# Substitutions in a minibinder against a bacterial response regulatory domain-containing protein

The target was a response regulatory domain-containing protein from bacteria.

Target sequence: MTTALIVEDSLTDRNLLTSYLQKAGMTVKTAQSCEEALNIIQQMSLDVVFLDVVLPGQSGFEFCRDLKTNEDTRAIPIIICSTKDTEADKLWGSMLGADAYLTKPVDQQLLTQTVEQLIP

Starting binder sequence: QKMREFLIRVLMKFFPDEESRRIIERASDEELEKWWSKLGEVLKERGKGEEYEEAVREVREELQ

Folding the sequences together gives this model.
Amino acid sequence: MTTALIVEDSLTDRNLLTSYLQKAGMTVKTAQSCEEALNIIQQMSLDVVFLDVVLPGQSGFEFCRDLKTNEDTRAIPIIICSTKDTEADKLWGSMLGADAYLTKPVDQQLLTQTVEQLIP
Amino acid sequence: QKMREFLIRVLMKFFPDEESRRIIERASDEELEKWWSKLGEVLKERGKGEEYEEAVREVREELQ
């Protein structure tokens, strides 16, 4: 059983990602903020985190960095999924530790391929 | 001290938005060195070595 966390404040985007991941056979949890996401991460095992860097409150880039520098969470694959789509944004995500970067609108086939590469 | 300021300014030339600035300014010296090394490596691999070297030169001039 593979469990994904979606960190996304947009209801439409959360629902779309949830649908794609459920069709891929995953159990899905959602959070609307980095604080809510952290609570979930502390309470259960996750196989992957989908993270929008445009969030209310804490920066999603900063959250990615924090998760990847903490021994307890650094092993969790992080896929950034965001409207921020410049090459600089993608490079920054990678430098902060993201395992993949998907730009919105999310392509379902690319999402599935990305998950399969990161979660054998 | 001057090394830290150099690293911050080079990184900010490539990641100038307010949110990235806050991350960069709060980072440890070790993180800044790691990010600077990675930035240079990737830009050179992508054929943007001249852009990287110009940014380094500009920051050195600003700090004189």

All structures and effects on binding described here were computed rather than measured, and would need to be confirmed by experiment.

## 1. Arg46Pro

The Arg46Pro variant scored far below the starting design. Arg46, in the binder's third helix, had formed a salt bridge with target Glu87; with proline there, the binder could not be placed reliably on the target. Proline lacks both the positive charge and the backbone NH needed for helical hydrogen bonding, so distortion of the helix may have mattered more than the lost bridge.

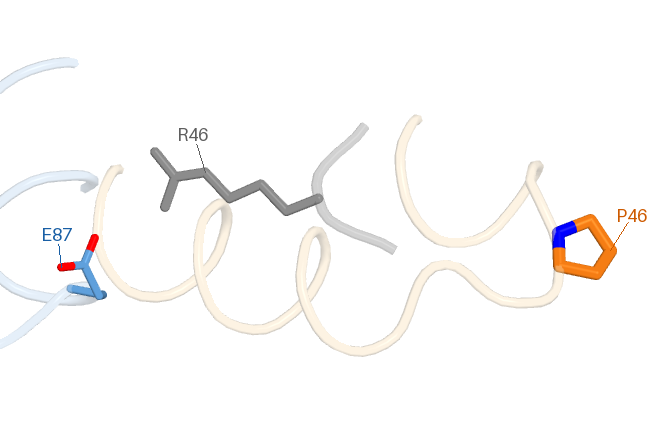
Arg46Pro laid onto the earlier design's pose, with the old side chain in gray, the new one in orange and target Glu87 in blue. Only one of the repeated predictions is pictured each time, with dashes for its possible hydrogen bonds; the text goes by what most predictions agree on, which may be fewer bonds.

## 2. Lys38His

Lys38His scored about level with the starting design and was not kept. In the third helix, histidine lay against target Met95 much as lysine had. Binder Ile23 gained contact with target Leu96 and binder Arg26 paired with target Glu62, while binder Trp35 and Leu39 lost their packing against target Arg65 and Met95, respectively. These shifts may have offset one another.

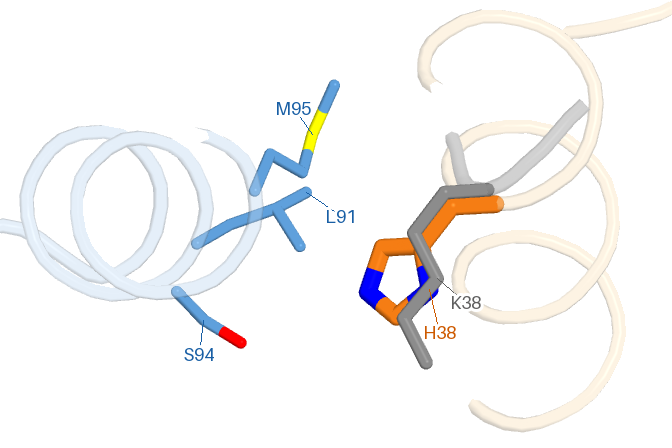
Lys38His with target Leu91, Ser94 and Met95.

## 3. Trp35Tyr

By the score, Trp35Tyr was inferior to the starting design. Trp35, in the binder's third helix, had rested against target Arg65, Trp92, Met95 and Leu96 and hydrogen-bonded to the Met95 backbone. Tyrosine kept the nonpolar partners but lost Arg65 and the hydrogen bond, although the Ile23 and Arg26 contacts gained in trial 2 reappeared. The larger indole probably suited this site because it could cover hydrophobic surface while offering its NH to the target backbone.

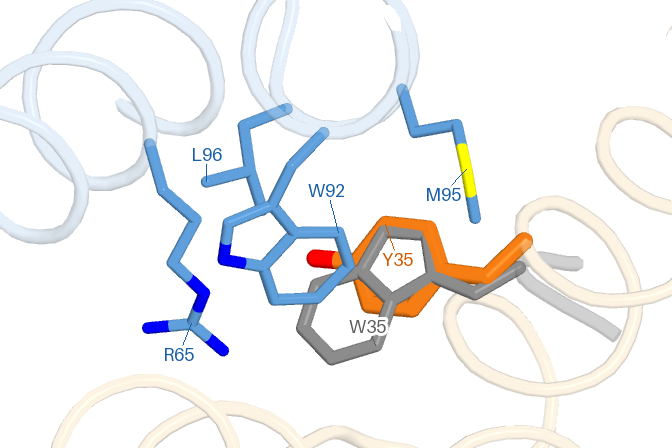
Trp35Tyr with target Arg65, Trp92, Met95 and Leu96.

## 4. Arg26Lys

Arg26Lys left the score essentially unchanged, and the starting design was retained. In the second helix, arginine had only grazed target Glu62, and lysine made similarly marginal contact with target Arg65. Binder Ile23 gained target Leu96, while binder Trp35 lost its packing against Arg65. Exchanging one positive side chain for another appeared to matter little at this loosely engaged position.

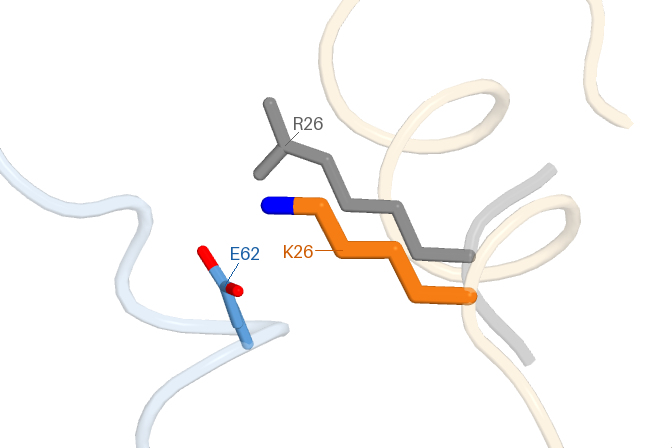
Arg26Lys with target Glu62.

## 5. Leu39Lys

Leu39Lys scored far below the starting design. Leu39 of the binder's third helix had made nonpolar contact with target Met95, whereas the variant yielded no dependable binding arrangement. A likely reason was the cost of drawing a charged amine out of water into hydrophobic surroundings.

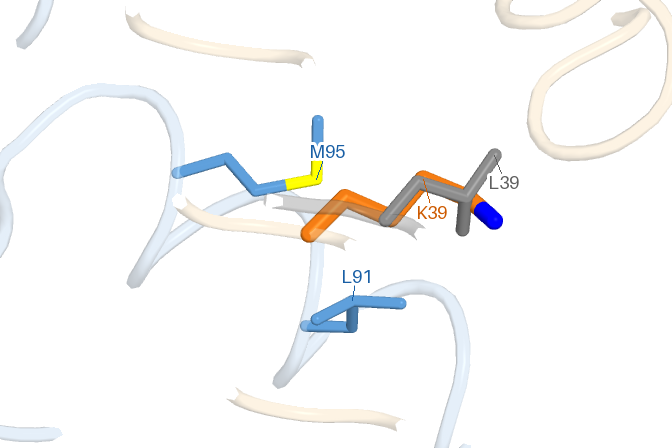
Leu39Lys with target Leu91 and Met95.

## 6. Leu11Pro

The Leu11Pro variant was greatly inferior to the starting design by the score. Leu11, in the binder's first helix, had only brushed target Met95, and proline made no persistent target contact. Binder Trp35 also lost its packing against target Arg65, but that had occurred without penalty in trials 2 and 4. The contacts did not explain so large a drop; proline may have disrupted the helix and the fold supporting the interface.

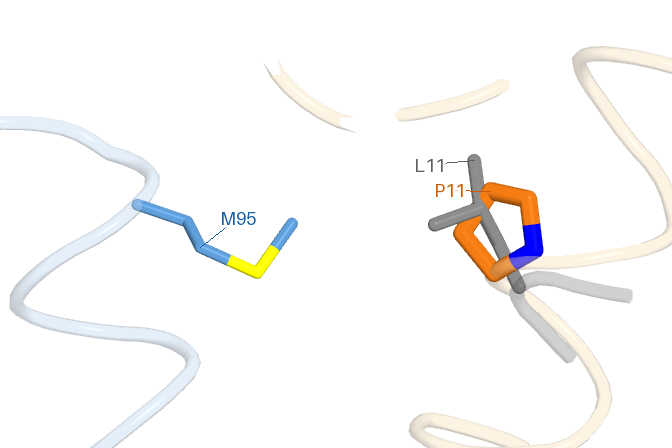
Leu11Pro with target Met95.

## 7. Phe15Pro

With Phe15Pro, the binder scored far below the starting design. From a binder loop, Phe15 had covered target Ala88, Leu91, Trp92 and Met95, whereas proline scarcely reached Ala88 and Trp92. Binder Leu11 and Phe14 gained contacts, including a hydrogen bond from the Phe14 backbone to Trp92, but binder Ser20 and Ile23 lost their hold on that tryptophan. Removing the aromatic ring and constraining the loop seemed to unsettle the surrounding interface.

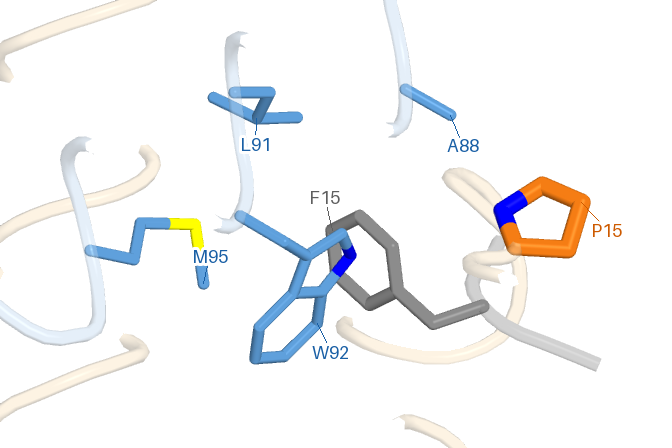
Phe15Pro with target Ala88, Leu91, Trp92 and Met95.

## 8. Phe15Leu

Phe15Leu scored below the starting design, which remained the best design so far. Leucine preserved contact with target Trp92 and Met95 but not with Ala88 or Leu91, while binder Pro16 settled against target Ala88, Asp89 and Trp92. The penalty was milder than with proline, suggesting that a smaller hydrophobic side chain could partly replace the broad phenyl ring.

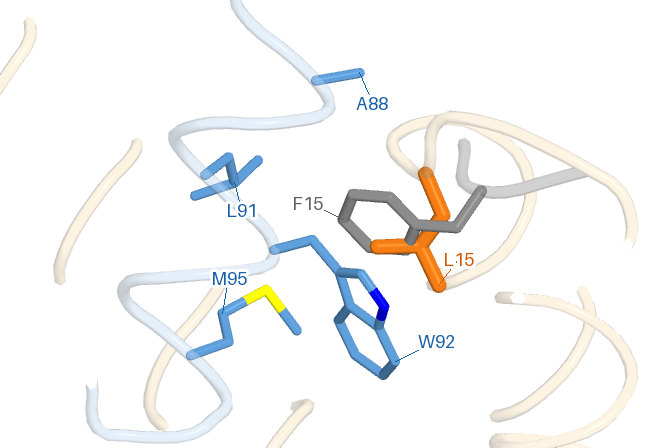
Phe15Leu with target Ala88, Leu91, Trp92 and Met95.

## 9. Val42Ala

Val42Ala scored above the starting design and was carried forward. Both residues met target Leu91 from the binder's third helix. Alanine favors helices more than β-branched valine does, so it may have steadied this segment while preserving the nonpolar contact. Binder Arg26 also formed a salt bridge with target Glu62, although that bridge had appeared in trials 2 and 3 without an improvement.

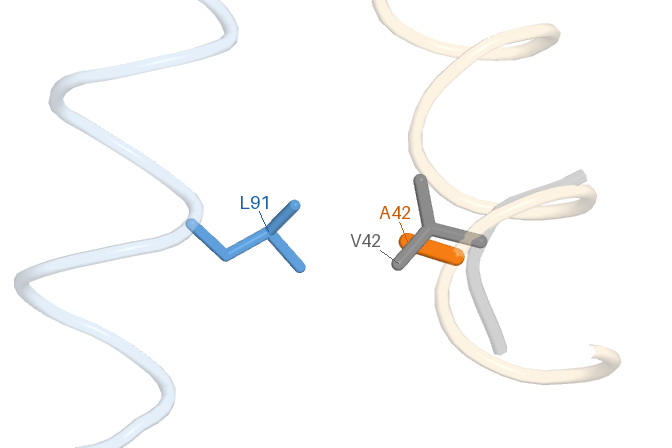
Val42Ala with target Leu91.

## 10. Ser28Thr

Ser28Thr scored on a par with the best design so far, the Val42Ala variant, and was not adopted. Neither residue at this binder loop position engaged the target consistently, so the added methyl group presumably had little to act on.

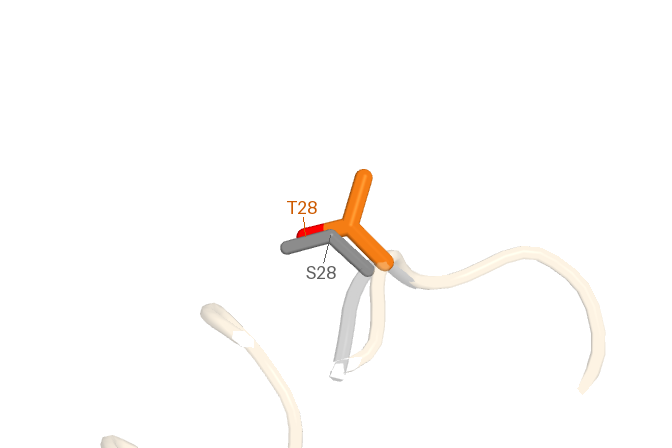
Ser28Thr, with no target residue close enough to be drawn.

## 11. Ser20Trp

By the score, Ser20Trp was far inferior to the best design so far. Ser20, in the binder's second helix, had lain against target Trp92 and hydrogen-bonded to it. Tryptophan spread across target Phe61, Ala88, Asp89 and Trp92 but lacked that bond. Binder Phe15 also lost Ala88, and the bridge from binder Arg26 to target Glu62 disappeared. The bulky ring probably crowded a site better suited to a compact polar group.

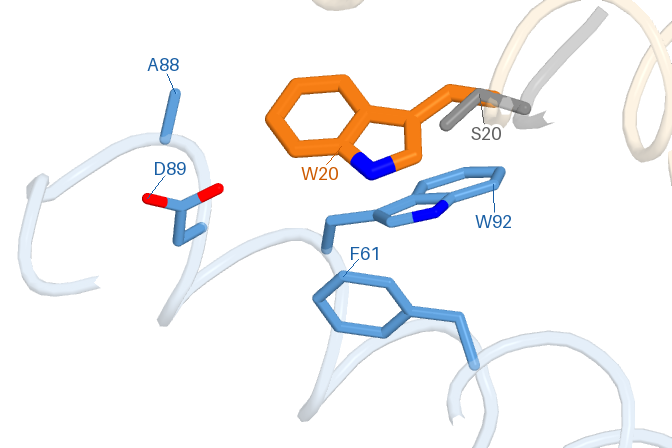
Ser20Trp with target Phe61, Ala88, Asp89 and Trp92.

## 12. Ser20Asn

Ser20Asn was superior by the score and joined Val42Ala in the best design so far. Like serine, asparagine both touched target Trp92 and hydrogen-bonded to it. In the nearby loop, binder Asp17 gained a salt bridge with target Lys84, although it also approached the like-charged target Asp89. The slightly longer amide may have offered better hydrogen-bond geometry or helped position the loop, but these possibilities could not be separated.

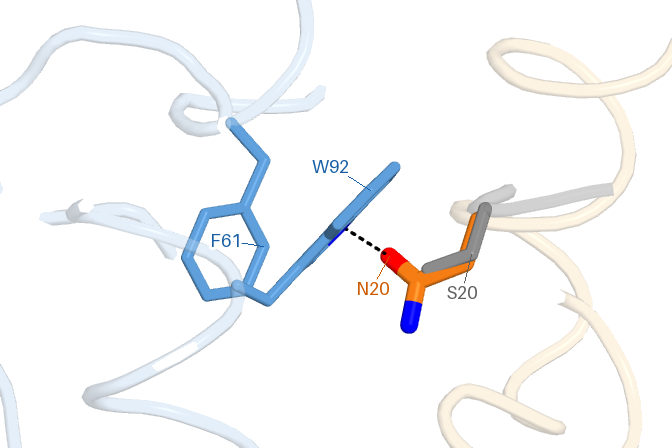
Ser20Asn with target Phe61 and Trp92.

## 13. Lys38His

On the Ser20Asn/Val42Ala background, Lys38His scored about the same as the best design so far and was not kept. Histidine again preserved contact with target Met95. The bridge between binder Arg26 and target Glu62 was lost without evident cost, suggesting that it contributed little.

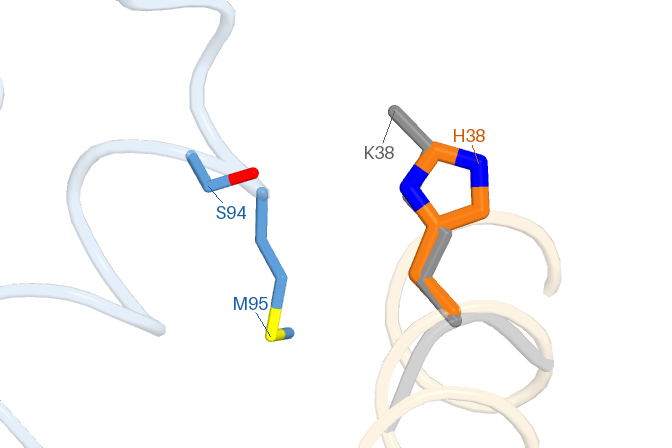
Lys38His with target Ser94 and Met95.

## 14. Ala27Gly

Ala27Gly made no appreciable difference to the score, and the best design so far stood. Alanine and glycine at this binder loop position both only skimmed target Arg65. The methyl group thus appeared dispensable, and the loop seemed to tolerate the added flexibility.

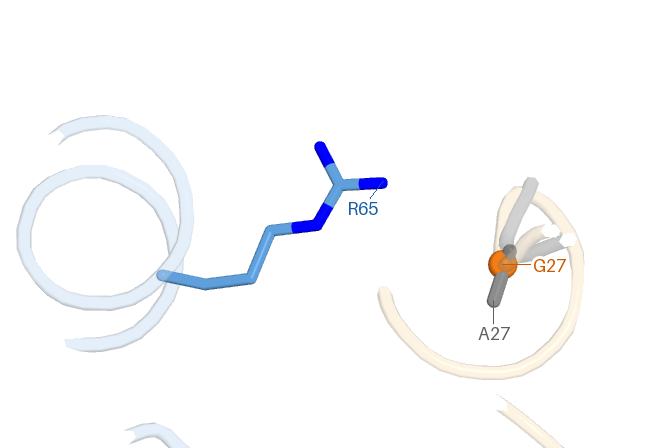
Ala27Gly with target Arg65.

## 15. Ala42Gly

Ala42Gly scored level with the best design so far, and alanine was retained. Glycine largely gave up the contact with target Leu91, but binder Leu43 and Arg46 came to rest against that residue, and Arg46 formed a salt bridge with target Glu87. The binder's Arg26 bridge was lost, as was the close approach of its Asp17 to target Asp89. Neighbors in the third helix may have compensated for the missing methyl group and for glycine's low helix propensity.

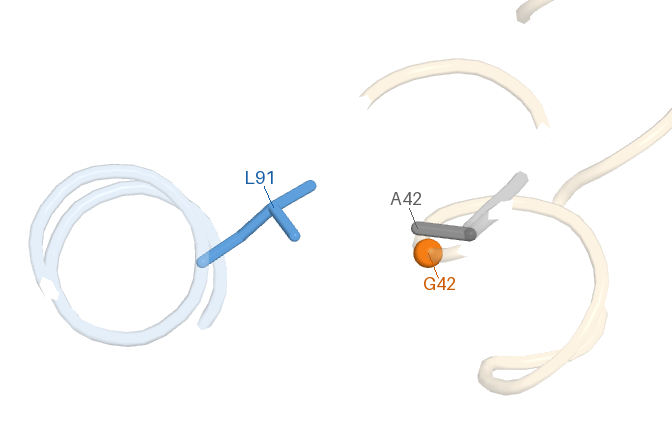
Ala42Gly with target Leu91.

## 16. Gln1Ser

The Gln1Ser variant was comparable by the score to the best design so far and was not adopted. Neither residue at the binder's N terminus made lasting contact with the target, consistent with a position outside the interface.

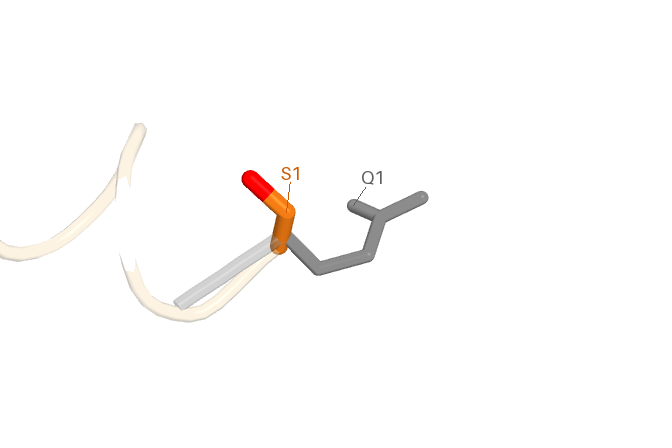
Gln1Ser, with no target residue near enough to be drawn.

## Final design and predicted preferences of the target

The best design overall was Ser20Asn/Val42Ala, which scored far above the starting design and had a confidently predicted interface.

Final binder sequence: QKMREFLIRVLMKFFPDEENRRIIERASDEELEKWWSKLGEALKERGKGEEYEEAVREVREELQ

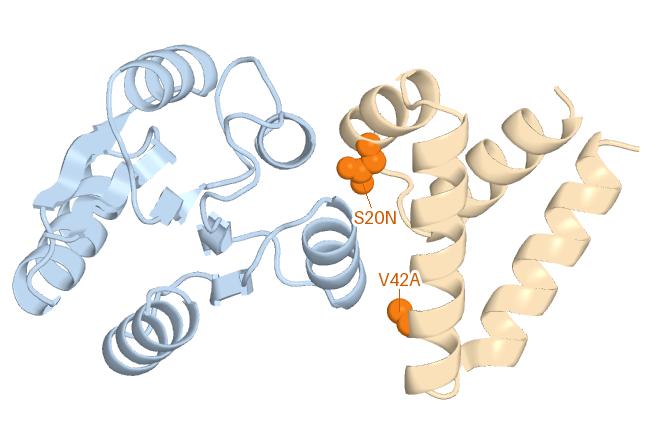
The whole final complex, with the target in pale blue, the binder in pale orange and the side chains changed by Ser20Asn/Val42Ala as orange spheres.

The predictions favored nonpolar coverage of the target's helical surface at Ala88, Leu91, Trp92, Met95 and Leu96. On the binder, this meant large aromatic side chains at Phe15 and Trp35, the latter also hydrogen-bonding to the target backbone, and a hydrophobic residue at Leu39. Position 20 did best with a compact polar side chain able to hydrogen-bond to target Trp92, asparagine above serine. Position 42 favored a small residue, with alanine above valine and glycine comparable to alanine.

Binder Ile23 and Ile24 added packing around target Trp92, and binder Asp17 and Glu31 paired with target Lys84 and Arg65, respectively, but none of these was tested by substitution. Binder positions 1, 26, 27, 28 and 38 tolerated the changes tried. The predictions disfavored proline at positions 11, 15 and 46, smaller replacements for the aromatic residues at 15 and 35, lysine at 39 and a bulky ring at 20.